Q: What surface of the target does this binder cover?

A: It covers an exposed strand edge and the neighbouring helix face of the hydrogenase maturation factor HypA from Eubacteriales. All structures and outcomes here are computed, so each verdict reflects a prediction and not a measured affinity.

Q: The target sequence is: MHELPITESIVRIAADEALKHNVSKINEIRIKVGELSGLVPECIQYYFDVVSLGTKVEGAKLIINKLPIIMKCVNCNFNGETDKFIENKCPNCGGTQLKMVGGNEFYIDSMEVEKDGD

The starting design, a 68-residue minibinder, is: QPLTFEQRMRPKLVIVFPYREGGRNRELIKMFVGDADDLPDEVRRAYRAFVAEKGSPPEEVIVEAPPQ

Computed backbone of the complex, before any changes:
Amino acid sequence: MHELPITESIVRIAADEALKHNVSKINEIRIKVGELSGLVPECIQYYFDVVSLGTKVEGAKLIINKLPIIMKCVNCNFNGETDKFIENKCPNCGGTQLKMVGGNEFYIDSMEVEKDGD
Amino acid sequence: QPLTFEQRMRPKLVIVFPYREGGRNRELIKMFVGDADDLPDEVRRAYRAFVAEKGSPPEEVIVEAPPQ
Repeated sequence: MHELPITESIVRIAADEALKHNVSKINEIRIKVGELSGLVPECIQYYFDVVSLGTKVEGAKLIINKLPIIMKCVNCNFNGETDKFIENKCPNCGGTQLKMVGGNEFYIDSMEVEKDGD
Repeated sequence: QPLTFEQRMRPKLVIVFPYREGGRNRELIKMFVGDADDLPDEVRRAYRAFVAEKGSPPEEVIVEAPPQ
């Protein structure tokens, strides 16, 4: 059920921005979804197809890009995807004090719109 | 006070890239929720100049879209 209220927020935010910009049509909405967000892209798409009907975002293509899990070494500040940390060790200094600094994100990245409604 | 999920999703800055394609006026509207330090150099300079002049951050910046 987390996907429904998030999808409702996508539609509301995109529609509000379209109103501010005198947009005639929204062609695309691009969102970024972290791998650790717990959000399922197919579920977001399903709800978007329904929730968008009758709104200013109706007919827009929803593009969902996944974002990787990013770890940081506390000792030397090396950042990287999880596959860089073989055996939970920093590849730069060998330290084992690691924290997650990316992968929980969810946001609207951009939308492509048309301005000529005449 | 903790922000709601929707409040965190709302952009702090909207970057508008107007362009023309196939006889139509279009815009790429980039929604930014992060820190100003993460902005592209050319947007960041315009952002900082606005803050220096007006004393507050802009809600919107219009940038000629680089063709790509």

How do they fit together?

A: The binder's second strand pairs with the target's edge: binder N25, E27, I29 and M31 form backbone hydrogen bonds with target K115, V113, M111 and D109, respectively. Salt bridges flank this pairing. Nearby, F5, E6 and M9 of the binder's first helix lie against the target's helix and its F106. Each mutant is compared with the working design, meaning the best one so far.

Q: Would E27D be a gain or a loss for binding to the target?

A: Neither one, by prediction. Aspartate is a carbon shorter than glutamate but equally charged. At this second-strand position it keeps the backbone bond to target V113 and the salt bridge with target K115. The starting sequence remains the working design.

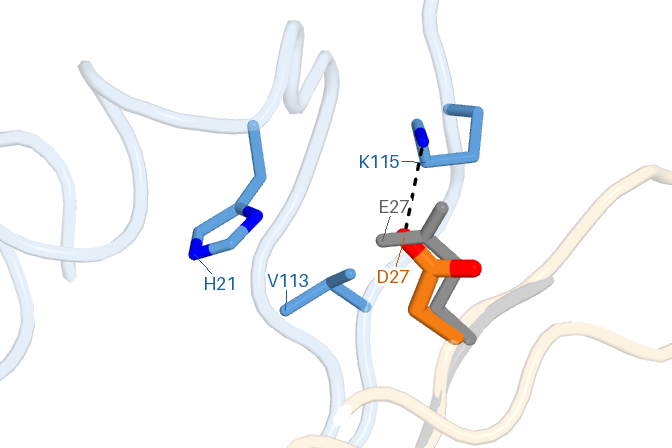
E27D is shown near target H21, V113 and K115, with the old side chain gray, the new one orange and target residues blue. These views use one predicted model apiece and draw its polar contacts as dashes; the text goes by what most predictions agree on, which may be fewer bonds.

Q: What happens to binding when the binder carries E60S?

A: Predicted binding stays level. The glutamate, in a binder loop, rests against target H21, while the smaller serine hardly reaches it. That contact seems to contribute little, and E60 stays.

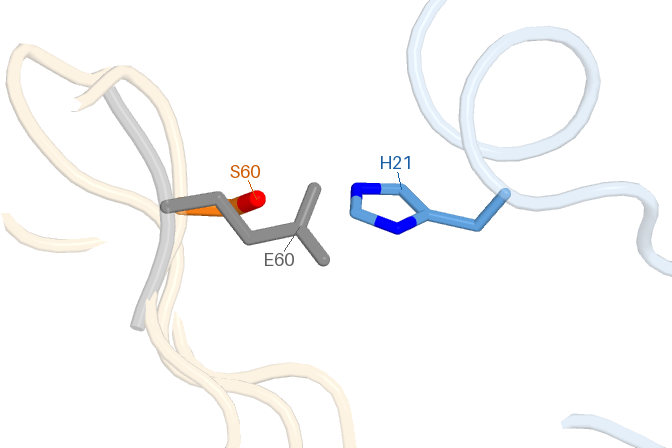
E60S is shown beside target H21.

Q: Rank N25D against the working design: which binds more strongly?

A: Neither; they look equivalent in the model. Aspartate preserves the second strand's backbone bond to target K115 and also leans against that lysine. Placing a negative charge there brings no evident benefit, so the substitution is set aside.

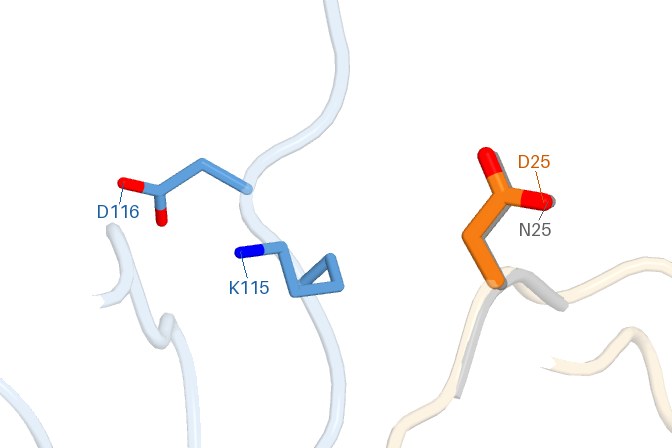
N25D is shown with target K115 and D116.

Q: Does M31K reduce how well the binder holds onto the target?

A: Yes, the predicted hold is greatly reduced. Methionine reaches from the second strand to target E17, I108 and M111, while its backbone pairs with target D109. With lysine, the binder has no reliably predicted placement, so new contacts cannot be described. A plausible cause is the cost of burying a charge among hydrophobic side chains. M31 is retained.

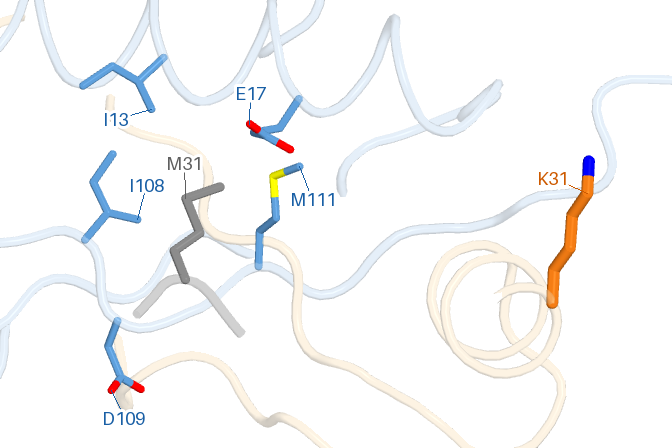
M31K is overlaid on the earlier design's pose, with target I13, E17, I108, D109 and M111.

Q: Is N25T a gain or a loss?

A: Neither is predicted. Threonine's branched side chain generally suits strands, and here it touches target K115 while the backbone bond persists. Binder R26 loses its salt bridge with target E112 at no apparent net cost. The working design is unchanged.

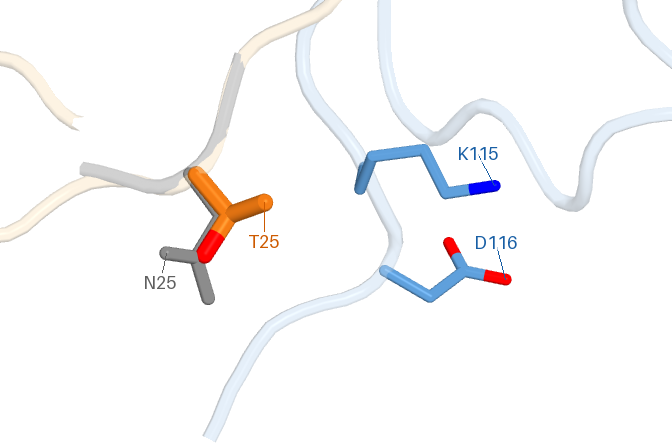
N25T is shown with target K115 and D116.

Q: What happens to binding with I29T?

A: It is predicted to deteriorate. Isoleucine, in the second strand, nestles against target H21, M111 and V113 and pairs with the backbone of M111. With threonine the binder sits differently, that packing disappears, and the backbone bond goes to target V113. The smaller, more polar side chain probably covers this largely hydrophobic patch poorly. I29 stays.

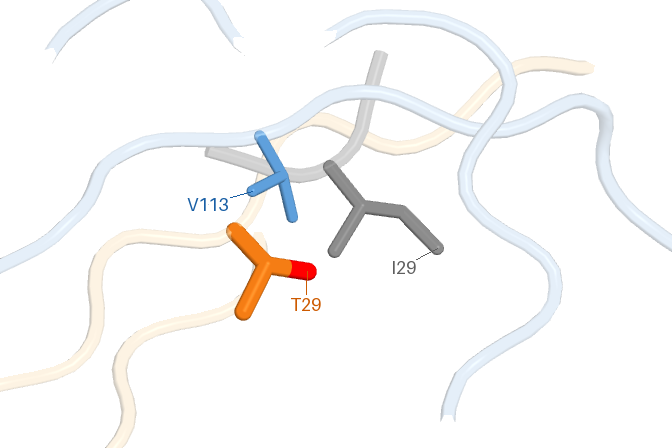
I29T is shown near target V113, with the old binder overlaid on the new pose.

Q: Which binds more strongly, M9H or the working design?

A: They are predicted to be equivalent. Methionine in the first helix contacts target S9, I10, I13 and F106. Histidine keeps only F106 but adds a hydrogen bond to its backbone. Binder F5 also gains contact with target S9, and binder P11 with target E17. These gains may offset the losses, and M9 remains.

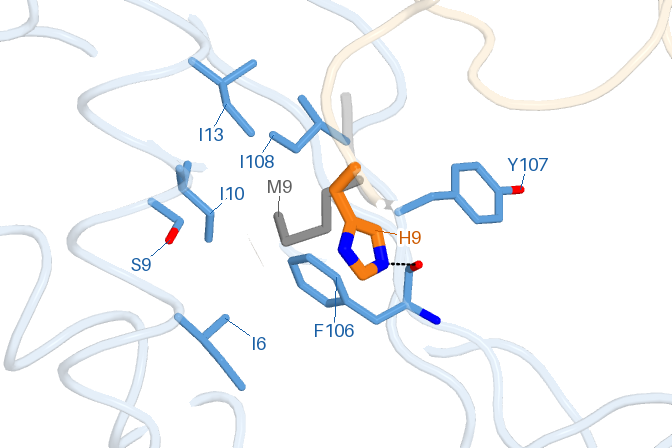
M9H is shown among target I6, S9, I10, I13, F106, Y107 and I108.

Q: Does M31N weaken the binder's hold?

A: No, the computed hold is about the same. Asparagine gives up methionine's packing but keeps the backbone bond to target D109 and adds a hydrogen bond to the backbone of target I108. Binder L28 and K54 also pick up contacts with target E112. Unlike lysine, a neutral polar residue seems acceptable here, perhaps because it finds a partner without burying a charge. The working design keeps methionine.

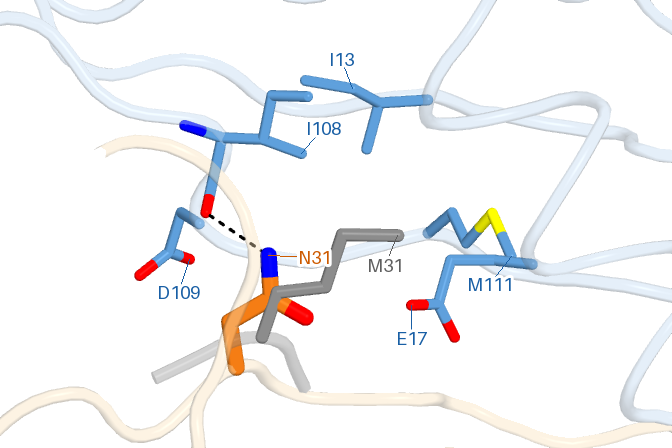
M31N is shown with target I13, E17, I108, D109 and M111.

Q: Would E6K be a gain or a loss?

A: Neither one, according to the prediction. This first-helix glutamate forms a hydrogen bond with target S9 and a salt bridge with target R12, and lies against target I13. Lysine loses all of this and merely grazes target N104. The contacts do not explain why the charge reversal is tolerated. It is not carried forward.

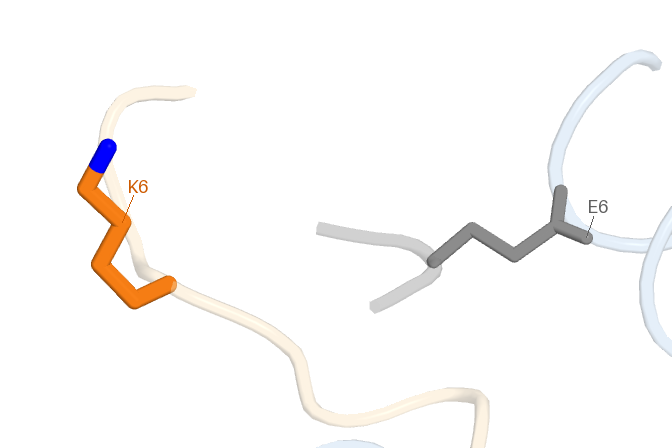
E6K is shown with the old binder overlaid on the new pose and no target residue close enough to draw.

Q: What happens when the binder carries M9L?

A: Binding is expected to stay level. Leucine is hydrophobic but has less reach than methionine, keeping target F106 while losing target S9, I10 and I13. Binder K30 gains contact with target S110. As with histidine, the helix contacts from this position appear dispensable. M9 is kept.

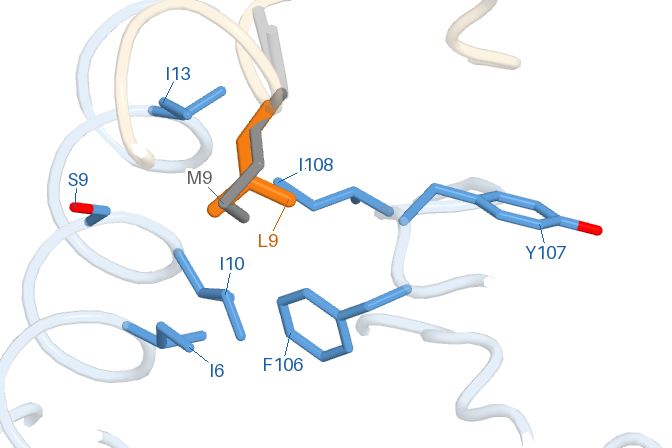
M9L is shown among target I6, S9, I10, I13, F106, Y107 and I108.

Q: How does F5M rank against the working design?

A: The mutant is predicted to bind more strongly. Phenylalanine in the first helix sits against target I6 and F106, whereas methionine sits against target P5 and I6. A flexible hydrophobic chain may fit the start of the target's helix better than a rigid ring does. F5M enters the working design.

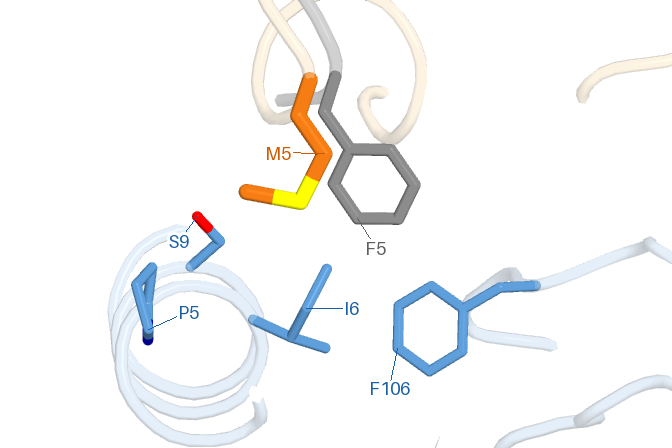
F5M is shown with target P5, I6, S9 and F106.

Q: Does P66R reduce the hold on the target?

A: No, the predicted hold becomes much firmer. Proline, in a loop near the binder's C-terminus, has no lasting contact with the target. Arginine forms a salt bridge with target E17 and a hydrogen bond with target H21, although it also approaches the positive charge of target K20.

Elsewhere, binder L28 and K30 settle against target E112 and D109, respectively, and binder K54 forms a salt bridge with target E112. Binder N25 loses a hydrogen bond to target D118. The new attachment to the target's helix probably drives the improvement, though removing proline may also free the backbone. The working design now carries F5M+P66R.

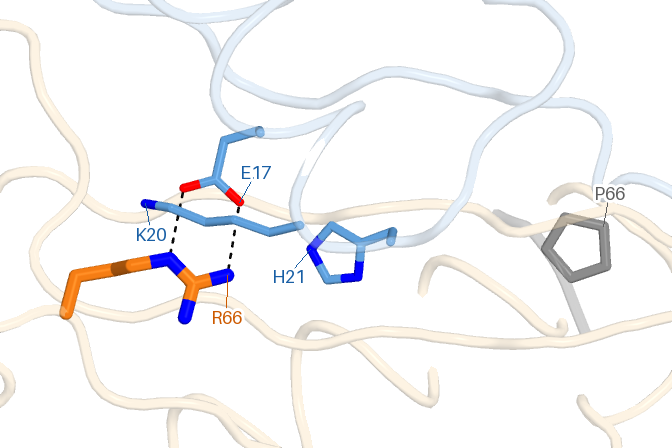
P66R is shown with target E17, K20 and H21, with the old binder overlaid on the new pose.

Q: Is V33L a gain or a loss for binding?

A: Neither, in the model. Both side chains rest on target Y107 from the loop after the second strand, so the extra carbon finds no new partner. Binder R26 gains a salt bridge with target E112, while binder K30 loses its packing against target D109. V33 stays.

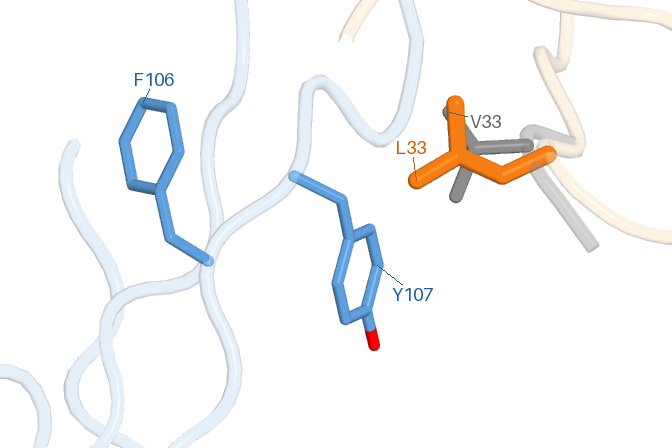
V33L is shown beside target F106 and Y107.

Q: What does N25Q do to binding?

A: Predicted binding stays level. Glutamine keeps the backbone bond to target K115 and lies against that residue, as aspartate and threonine do. This suggests that the position works mainly through its backbone. The substitution is not adopted.

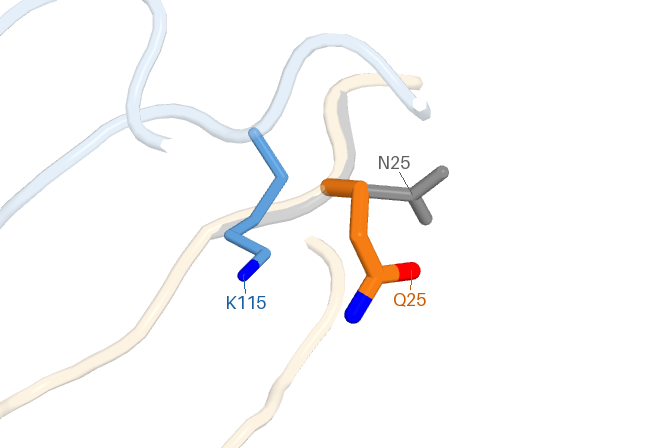
N25Q is shown beside target K115.

Q: Rank V16Y against the working design: which is stronger?

A: Neither; their computed binding is similar. Valine in the first strand only brushes target H21, and the larger tyrosine makes fuller contact. However, binder I29 loses its packing against that histidine, and binder R66 loses its hydrogen bond to it. Tyrosine seems to displace existing partners, so V16 remains.

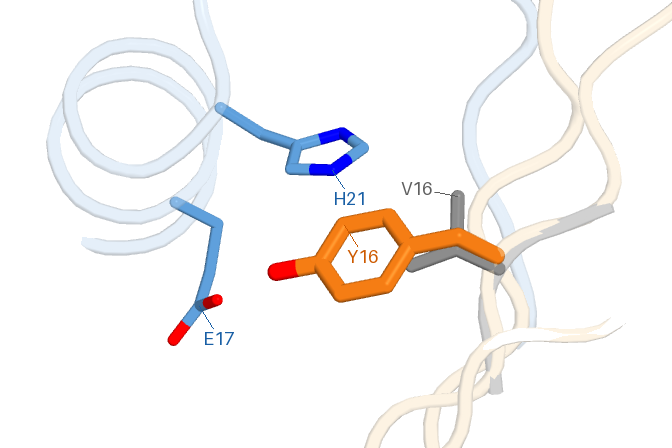
V16Y is shown with target E17 and H21.

Q: Does M9L loosen the hold now that F5M+P66R is present?

A: No, the predicted hold is essentially unaffected. Leucine again keeps target F106 while giving up target S9 and I13. Binder V33 loses contact with target Y107, and binder R10 approaches the similarly charged target R12. Leucine is thus tolerated in both backgrounds, but the working design keeps M9.

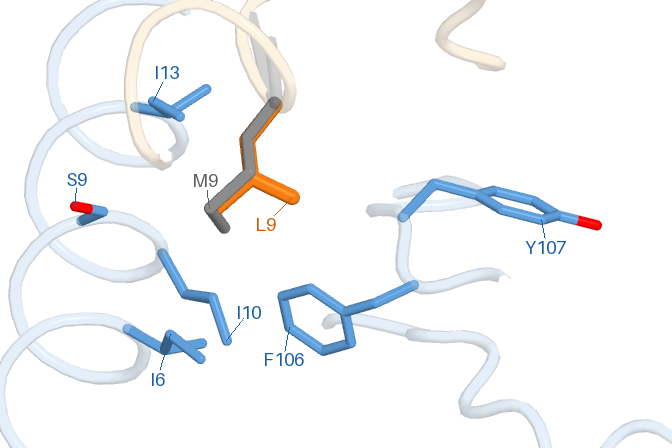
M9L is shown among target I6, S9, I10, I13, F106 and Y107.

Q: Would L13Y be a gain or a loss?

A: A predicted gain. Neither leucine nor tyrosine makes persistent contact with the target from this first-strand position, so direct contacts do not explain it. Elsewhere, binder M5 gains target M1 and binder M9 gains target I108, while binder V33 loses target Y107 and binder R10 nears target R12. Tyrosine may alter the binder's internal packing and with it the placement of the first helix. L13Y joins the working design.

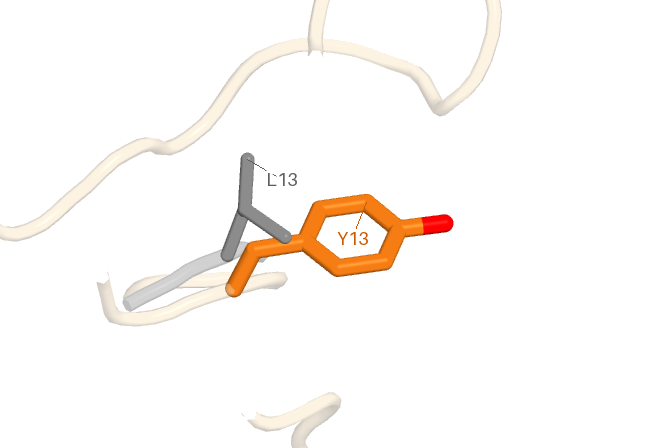
L13Y is shown with no target residue close enough to draw.

Q: Which design ranks best overall?

A: The one carrying F5M+L13Y+P66R. Its predicted binding is far better than that of the start, and its interface is modelled with confidence.

Its sequence is: QPLTMEQRMRPKYVIVFPYREGGRNRELIKMFVGDADDLPDEVRRAYRAFVAEKGSPPEEVIVEARPQ

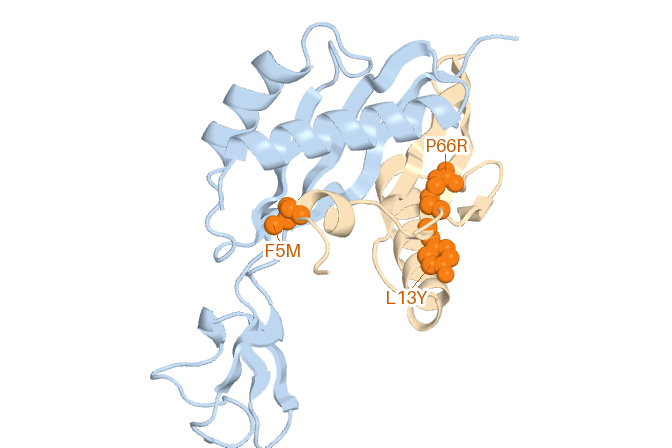
The whole final complex is shown with the target pale blue, the binder pale orange and the side chains of F5M+L13Y+P66R as orange spheres.

Q: What does this target want from a binder?

A: The predictions favor a strand that pairs through binder positions 25, 27, 29 and 31 with the target's edge from D109 to K115. Position 29 favors hydrophobic isoleucine over threonine, and position 31 accepts methionine or neutral asparagine. Position 25 tolerates several polar side chains, and either acidic residue serves at 27.

Along the target's helix, they favor flexible methionine at binder position 5 and, most markedly, arginine at 66, within reach of target E17 and H21. Tyrosine at binder position 13 appears to help indirectly. Position 9 accepts methionine, leucine or histidine, all of which touch target F106.

The choices to avoid are lysine at binder position 31 and threonine at 29, probably because they bring charge or poorer packing to the hydrophobic patch around target M111. The substitutions at binder positions 6, 16, 33 and 60 leave predicted binding level, so a contact gained or lost needs to be judged together with the rest of the interface.